Researcher: The target is CsgA, a sigma-G-dependent sporulation-specific acid-soluble spore protein from Virgibacillus.

Target sequence: MKVDGVKTIKHTLLYLRESLANYTKDELGLAIYQKIETQNYKTEEEFVQNLDAKEVDYLDSLLKEEINYANSAKDTIRTHQLNEIYELLF

Starting minibinder, my first template: SALERILRAAEEAESKRDLKRAGDEFEEVQSSLSKEDIARILLAVIERLKILAAKSGEQADKKEKRFDLIAALYKDDPAAGLRFIRKKLAA

Co-folded model of the target and the binder:
């Protein structure tokens, strides 16, 4: 198994969960939040594979905004972590 | 036919811009296409994206898997898949 030279899947998903906490009034935001909370995904790719098309589209838009915000705030760690998932969507 | 024109545009695309134009043509005529026709266009676009990624050389394996995932996610709604790709190509 490849030992990550990058951060672990749980660290990346925790950054996403933190962003999603502000979106749980949306049905799709809550659904994705709950997948992170209840599933023990081995890879970021496994997480993305378990999203349906509506969830992928919702997450894509959310990550674009959250990455832009993190980057403008010069939060380089958060920018990098969120971008790891964003790039898996396309 | 419109289908054949769009398939050819996708298959001959040499850039993301070319693919975006094929997506724009799809949006103009999608009401005249069957779900099966739209699925063929989606797969042609996906295959062309894989070819373009392989030509760039940069992270081609990851991109190939990503594009296959998109095809699988949208197999039952290929019009939504083409719109997602078009959105990403416009960015």
């Amino acid at each position: 198994m490849k030992v990550d030279g990058v951060k672990t899947i749980k660290h990346t998903l925790l950054y996403l969960r933190e962003s999603l906490a502000n979106y749980t009034k949306d049905e799709l935001g809550l659904a994705i939040y709950q997948k992170i909370e209840t599933q023990n995904y081995k890879t970021e790719e496994e997480f993305v594979q378990n999203l349906d098309a509506k969830e992928v589209d919702y997450l894509d838009s959310l990550l674009k905004e959250e990455i832009n915000y993190a980057n403008s705030a010069k939060d380089t760690i958060r920018t990098h972590q969120l971008n790891e998932i964003y790039e898996l969507l396309f | 036919s419109a289908l054949e024109r769009i398939l050819r545009a996708a298959e001959e695309a040499e850039s993301k811009r070319d693919l975006k134009r094929a997506g724009d043509e799809f949006e103009e005529v999608q009401s005249s296409l069957s779900k099966e026709d739209i699925a063929r266009i989606l797969l042609a676009v996906i295959e062309r994206l894989k070819i373009l990624a392989a030509k760039s050389g940069e992270q081609a394996d990851k991109k190939e898997k990503r594009f296959d995932l998109i095809a699988a996610l949208y197999k039952d709604d290929p019009a939504a898949g083409l719109r997602f790709i078009r959105k990403k190509l416009a960015a």

Every structure and every binding outcome we discuss is a computer prediction, not a laboratory measurement.

Would ordering p.Arg66Met, p.Leu73Gln and p.Lys88Glu together give me a better binder than the template?

Modeller: No, a much worse binder is predicted, so the template stays. In the template, binder Arg66 on helix 4 hydrogen-bonds to the backbone of target Glu87 and Phe90, Leu73 packs against target Val56, and Lys88 on helix 5 forms a salt bridge with target Asp60. The mutant has no reliably placed interface to compare. Glutamate at 88 would probably repel Asp60, but the three replacements can't be separated.

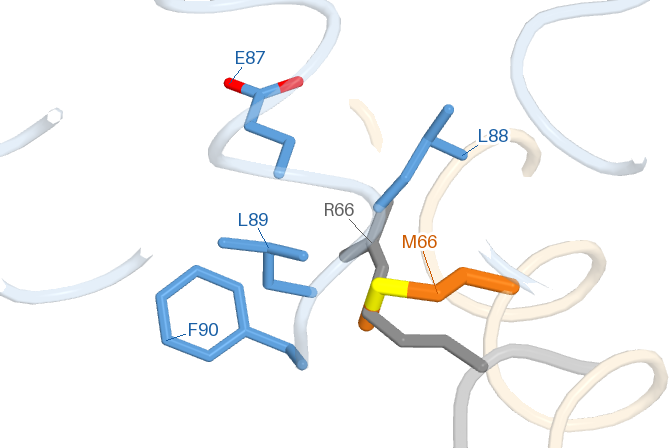
Close-up of p.Arg66Met near target Glu87, Leu88, Leu89 and Phe90, with the old side chain gray, the new one orange and the target residues blue. Dashes in these pictures mark polar contacts in a single prediction; the discussion ignores those that don't recur across predictions.

Researcher: Help me understand the effect of p.Ile70Leu on how well the binder recognises the target.

Modeller: Predicted recognition improves greatly, and this mutant becomes the template. Residue 70, on helix 4, rests against target Phe90 both before and after. The differences lie nearby: binder Lys62 gains a salt bridge with target Glu45, Lys63 now hydrogen-bonds to the backbone of Phe90, and Arg66 moves its hydrogen bonding to the backbone of Leu89. Leucine is as greasy as isoleucine but differently shaped, which may let these neighbours settle better.

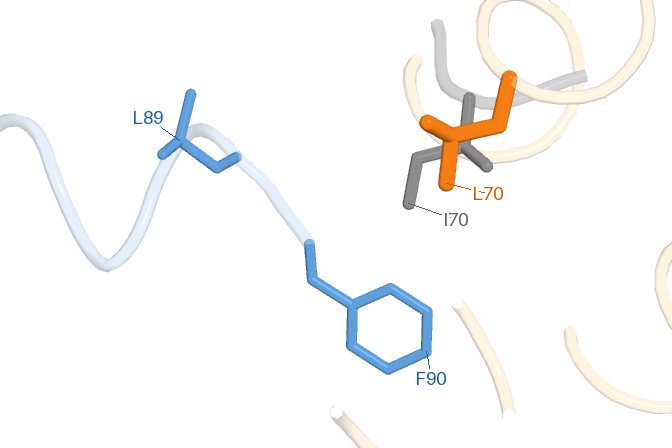
Close-up of p.Ile70Leu with target Leu89 and Phe90.

Researcher: Would the p.Lys87Glu mutant be preferred over the template for engaging the target?

Modeller: No, the template is predicted to bind far better, and it stays. Binder Lys87, on helix 5, has salt bridges with target Asp57 and Asp60 and a hydrogen bond to Ser61. The replacement reverses its charge, so attraction to two acids likely becomes repulsion. The model can't place the mutant's interface with any confidence.

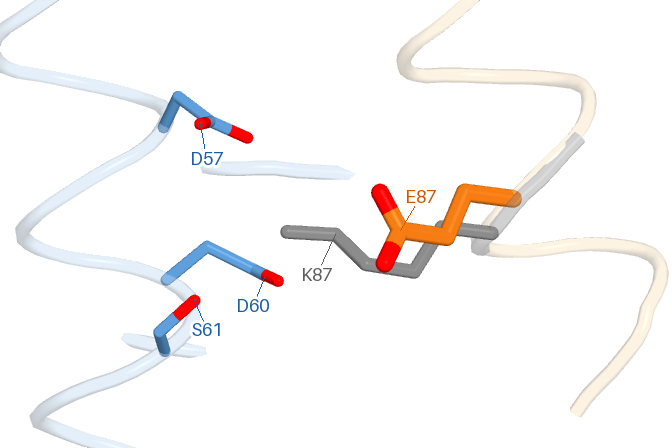
Close-up of p.Lys87Glu with target Asp57, Asp60 and Ser61.

Researcher: Do p.Lys62Pro, p.Ile85Phe and p.Lys87Val, made together, help or hurt?

Modeller: They hurt, badly, in the prediction; the template is unchanged. It has Lys62 paired with target Glu45, Ile85 against Phe90, and Lys87 bridging Asp57 and Asp60. Both lysine replacements remove a positive charge that faces target acids, a likely part of the loss. Proline within helix 4 could also disturb the fold. No dependable pose emerges, so the blame can't be divided.

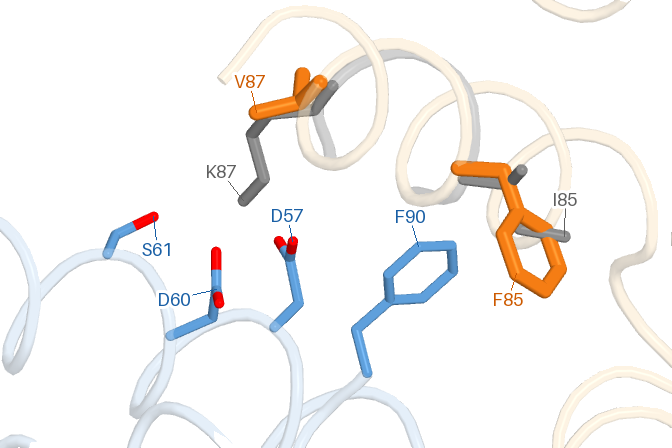
Close-up of p.Lys87Val and p.Ile85Phe, the mutant laid onto the earlier design's pose, with target Asp57, Asp60, Ser61 and Phe90.

Researcher: Would ordering p.Leu49Ala give me a better binder than the template?

Modeller: No, a much worse binder is expected, and the template stays. Binder Leu49, on helix 3, packs against target Phe90; alanine hardly reaches it. The hydrogen bonds from Lys63 and Arg66 to the target backbone go too, as does Arg66's packing on Phe90, while Phe84 picks up Leu89. The likely reason is size: alanine is too small to cover the aromatic ring.

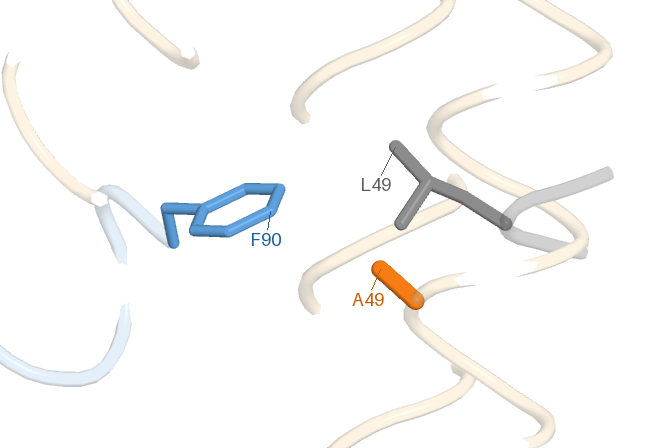
Close-up of p.Leu49Ala with target Phe90.

Researcher: How does p.Leu69His affect recognition of the target?

Modeller: Predicted recognition improves, and the mutant is the new template. Residue 69, on helix 4, lies against target Gln49 with either side chain, and no other contact changes. A plausible reason is polarity: histidine may suit a polar glutamine better than leucine does.

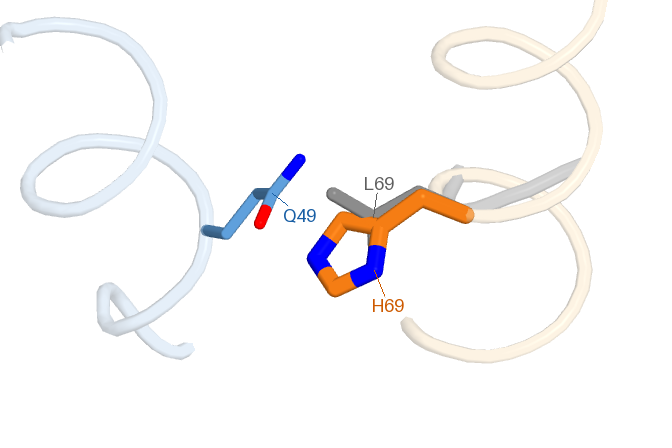
Close-up of p.Leu69His with target Gln49.

Researcher: Would the p.Ala39Gly mutant be preferred over the template?

Modeller: No; neither is predicted to bind better, and the template is kept. Position 39, on helix 3, has no steady contact with the target before or after. With nothing altered at the interface, a similar result is unsurprising.

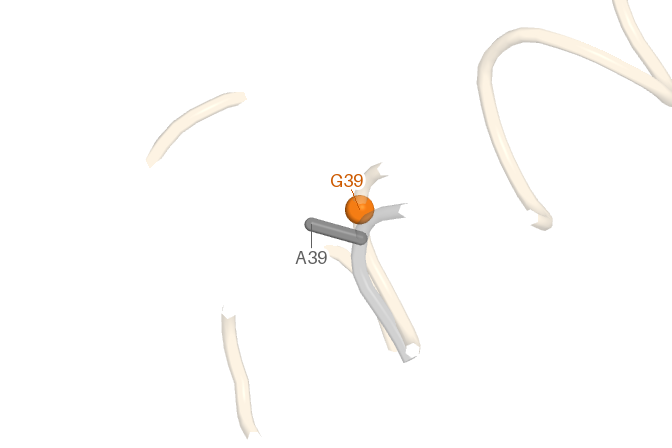
Close-up of p.Ala39Gly, with no target residue near enough to be drawn.

Researcher: Does p.Gly81Ala help or hurt?

Modeller: It hurts, according to the prediction, and the template remains. Position 81 is on helix 5, the helix that carries Lys87 and Lys88, yet neither glycine nor alanine there holds a steady target contact. The contacts don't explain the loss.

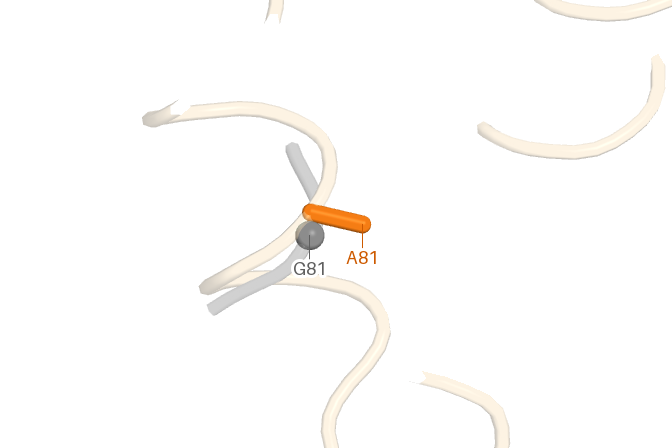
Close-up of p.Gly81Ala, with no target residue near enough to be drawn.

Researcher: Would ordering p.Phe84Tyr give me a better binder?

Modeller: No, a worse binder is predicted, so the template stands. Binder Phe84, on helix 5, packs on target Val56, Asp57 and Asp60. Tyrosine keeps all of that and adds a hydrogen bond to Asp60, while binder Leu89 loses its contact with Phe90. The added hydroxyl perhaps costs more in this partly greasy spot than its hydrogen bond repays.

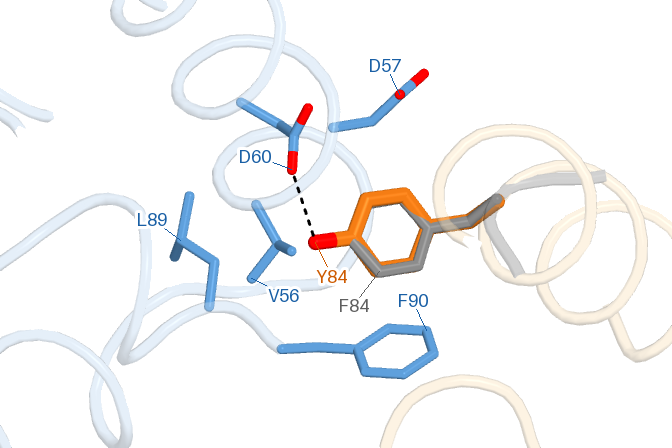
Close-up of p.Phe84Tyr with target Val56, Asp57, Asp60, Leu89 and Phe90.

Researcher: What does p.Phe67Thr do to recognition?

Modeller: Predicted recognition suffers severely, and the template is retained. Binder Phe67, on helix 4, packs on target Phe90, one aromatic ring against another. Threonine is smaller, more polar and has no ring, so it probably can't replace that contact. The mutant's own interface isn't resolved well enough to read.

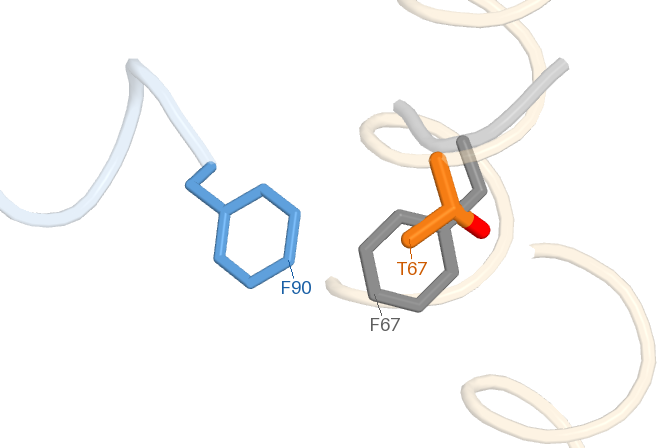
Close-up of p.Phe67Thr with target Phe90.

Researcher: Would a mutant combining p.Leu70Phe, p.Phe84Tyr and p.Lys87Asn be preferred over the template?

Modeller: No, the template is predicted to bind far better and stays in place. Leu70 packs on target Phe90, Phe84 on Val56, Asp57 and Asp60, and Lys87 pairs with both of those acids. Tyrosine at 84 already looks unfavourable alone, though by less than this. Asparagine has no charge to offer the acids, which may add to the loss, but the shares can't be assigned, and the mutant's pose is too uncertain to help.

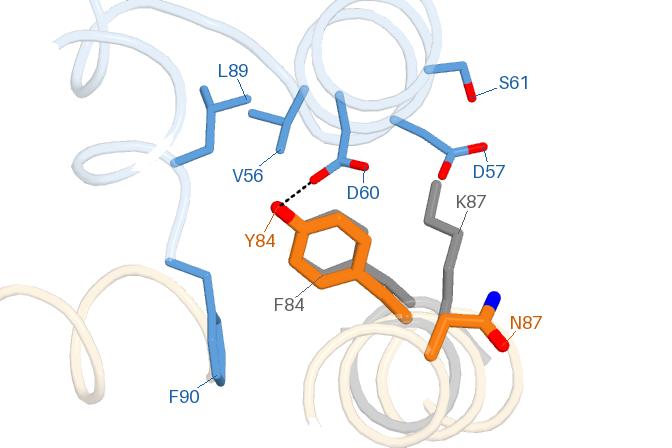
Close-up of p.Phe84Tyr and p.Lys87Asn with target Val56, Asp57, Asp60, Ser61, Leu89 and Phe90.

Researcher: Do p.Tyr74Phe, p.Phe84Leu and p.Leu89Phe together help or hurt?

Modeller: They hurt, by a large predicted margin, and the template holds. Residue 74 still packs on target Ala53 but loses its hydrogen bond to that residue's backbone. Leucine at 84 no longer touches Val56, and phenylalanine at 89 makes only slight contact with Phe90. Leu49 and Arg66 also come away from Phe90. New contacts from Lys63 to Glu87 and from Lys88 to Tyr86 don't make up for this. Weaker cover of Phe90 is a likely cause, but no single replacement can be blamed.

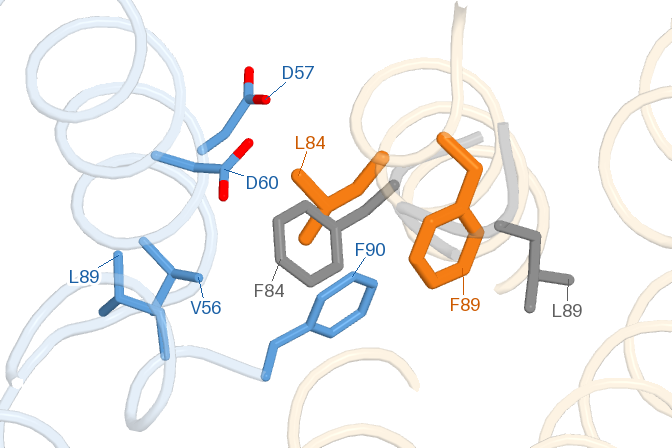
Close-up of p.Phe84Leu and p.Leu89Phe with target Val56, Asp57, Asp60, Leu89 and Phe90.

Researcher: Would ordering p.Ile85Arg give me a better binder?

Modeller: No, a far worse binder is predicted; the template stays. Binder Ile85, on helix 5, packs on target Phe90. Arginine probably brings a charge into a greasy contact that offers it no partner. The mutant's contacts can't be read with confidence.

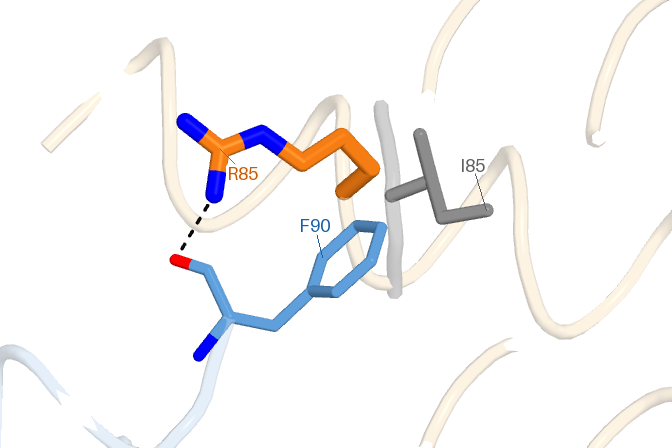
Close-up of p.Ile85Arg with target Phe90.

Researcher: How do p.Lys20Leu, p.Phe26Leu and p.Tyr74Phe together affect recognition?

Modeller: Predicted recognition improves, and this mutant becomes the template. Residues 20 and 26, on helix 2, have no steady target contact before or after. At 74, the packing on target Ala53 and the hydrogen bond to its backbone both disappear, and Leu89 leaves Phe90. In return, binder His69 hydrogen-bonds to the backbone of Gln49, and Asp77 forms a salt bridge with Lys54. Those gains may outweigh the losses, but the contacts don't show which replacement deserves credit.

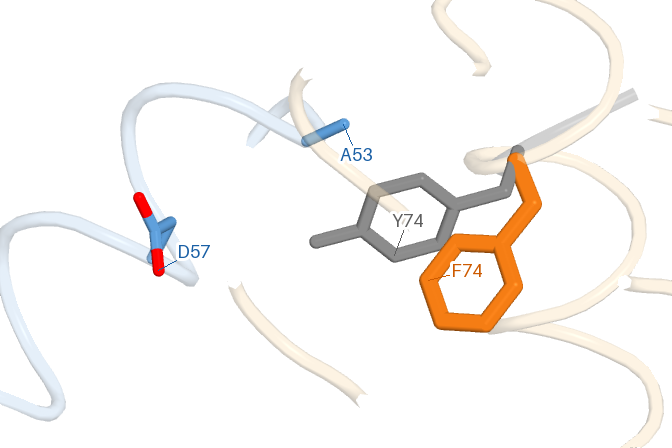
Close-up of p.Tyr74Phe with target Ala53 and Asp57.

Researcher: Would the p.His69Arg mutant be preferred over the template?

Modeller: No, the template is predicted to bind better and is kept. Histidine packs on target Gln49 and hydrogen-bonds to its backbone. Arginine only grazes Val48, Gln49 and Val56. Binder Arg66 and Asp77 also lose some of their contacts. The longer, charged side chain seems a poorer fit for this spot.

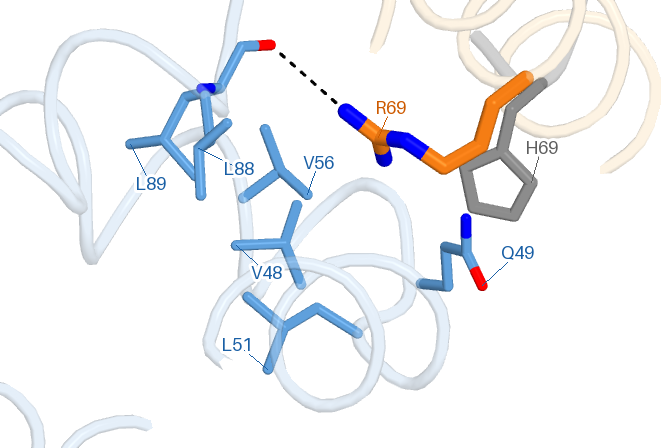
Close-up of p.His69Arg with target Val48, Gln49, Leu51, Val56, Leu88 and Leu89.

Researcher: Do p.His69Tyr, p.Lys87Arg and p.Lys88Glu, made together, help or hurt?

Modeller: They hurt, and the predicted drop is large, so the template is unchanged. Its His69 holds Gln49, Lys87 pairs with target Asp57 and Asp60, and Lys88 pairs with Asp60 and hydrogen-bonds to Tyr86. Arginine keeps the positive charge at 87, but glutamate at 88 puts a negative one near Asp60, a likely source of trouble. With no trustworthy pose, the other two replacements can't be judged.

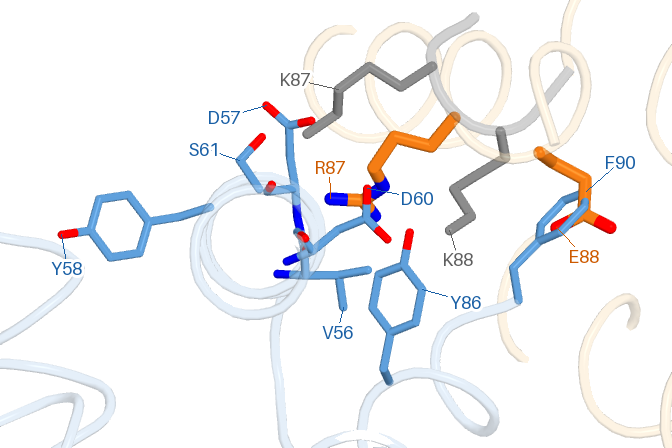
Close-up of p.Lys87Arg and p.Lys88Glu, the mutant laid onto the earlier design's pose, with target Val56, Asp57, Tyr58, Asp60, Ser61, Tyr86 and Phe90.

Researcher: Would ordering p.Phe84Leu alone give me a better binder?

Modeller: No, a much worse binder is predicted, and the template stays. Phe84 now packs on target Val56, Asp57, Asp60, Leu89 and Phe90, and its own backbone hydrogen-bonds to Asp57. Leucine keeps only the packing on the two acids. Phe67 also loses Phe90, and Lys63 and His69 lose their hydrogen bonds. Leucine is probably too small, and lacks the ring, to fill this space.

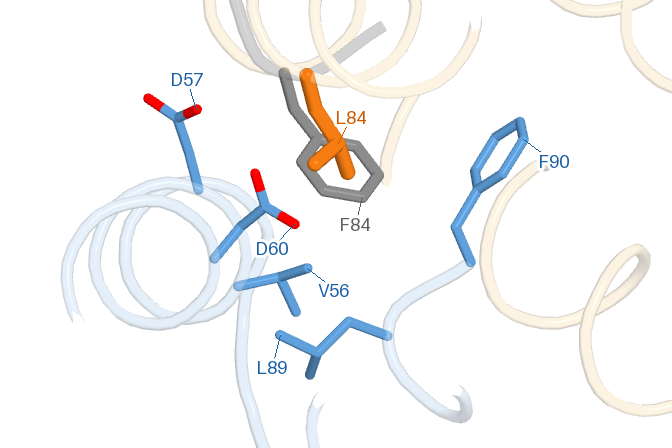
Close-up of p.Phe84Leu with target Val56, Asp57, Asp60, Leu89 and Phe90.

Researcher: What does p.His69Asn do to recognition?

Modeller: Predicted recognition suffers greatly, so the template remains. Asparagine is polar like histidine, but it only just meets target Gln49 and loses the hydrogen bond to its backbone. Binder Asp77 also releases Lys54. Leu73, Phe74 and Leu89 gain packing, without rescuing the mutant. Asparagine's smaller size is a likely reason.

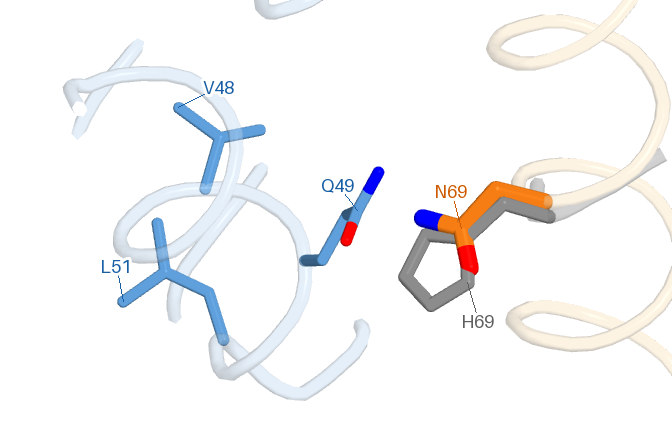
Close-up of p.His69Asn with target Val48, Gln49 and Leu51.

Researcher: Which design is the overall best, then?

Modeller: The current template, predicted to be far better than the starting design. It carries p.Lys20Leu, p.Phe26Leu, p.Leu69His, p.Ile70Leu and p.Tyr74Phe.

Final sequence: SALERILRAAEEAESKRDLLRAGDELEEVQSSLSKEDIARILLAVIERLKILAAKSGEQADKKEKRFDHLAALFKDDPAAGLRFIRKKLAA

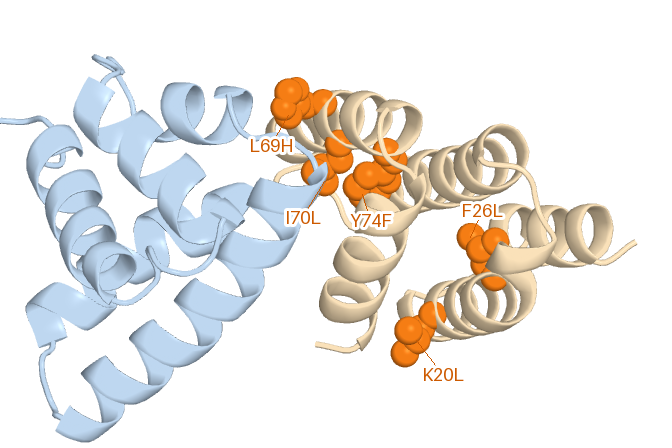
The whole final complex, target pale blue and binder pale orange, with the side chains that differ from the start as orange spheres.

Researcher: What does this target want from a binder?

Modeller: The predictions favor a greasy surface around target Phe90, with positive charge beside it. Leu49, Phe67 and Ile85 cover Phe90; avoid alanine, threonine and arginine there, respectively. Position 84 needs phenylalanine: leucine loses contacts, and tyrosine fares worse despite an extra hydrogen bond. At 70, leucine is favored over isoleucine.

Keep lysine at 87, facing target Asp57 and Asp60, and avoid glutamate. Lysine at 88 also suits Asp60; glutamate there appears only in losing combinations, so that warning is less certain. Histidine at 69 suits Gln49 better than leucine, arginine or asparagine, so polarity alone isn't enough. Asp77 usefully pairs with Lys54, though no replacement tests it directly.

Positions away from the interface still need care: glycine at 81 is favored over alanine for reasons the contacts don't reveal, and the separate effects of the replacements at 20, 26 and 74 remain unknown.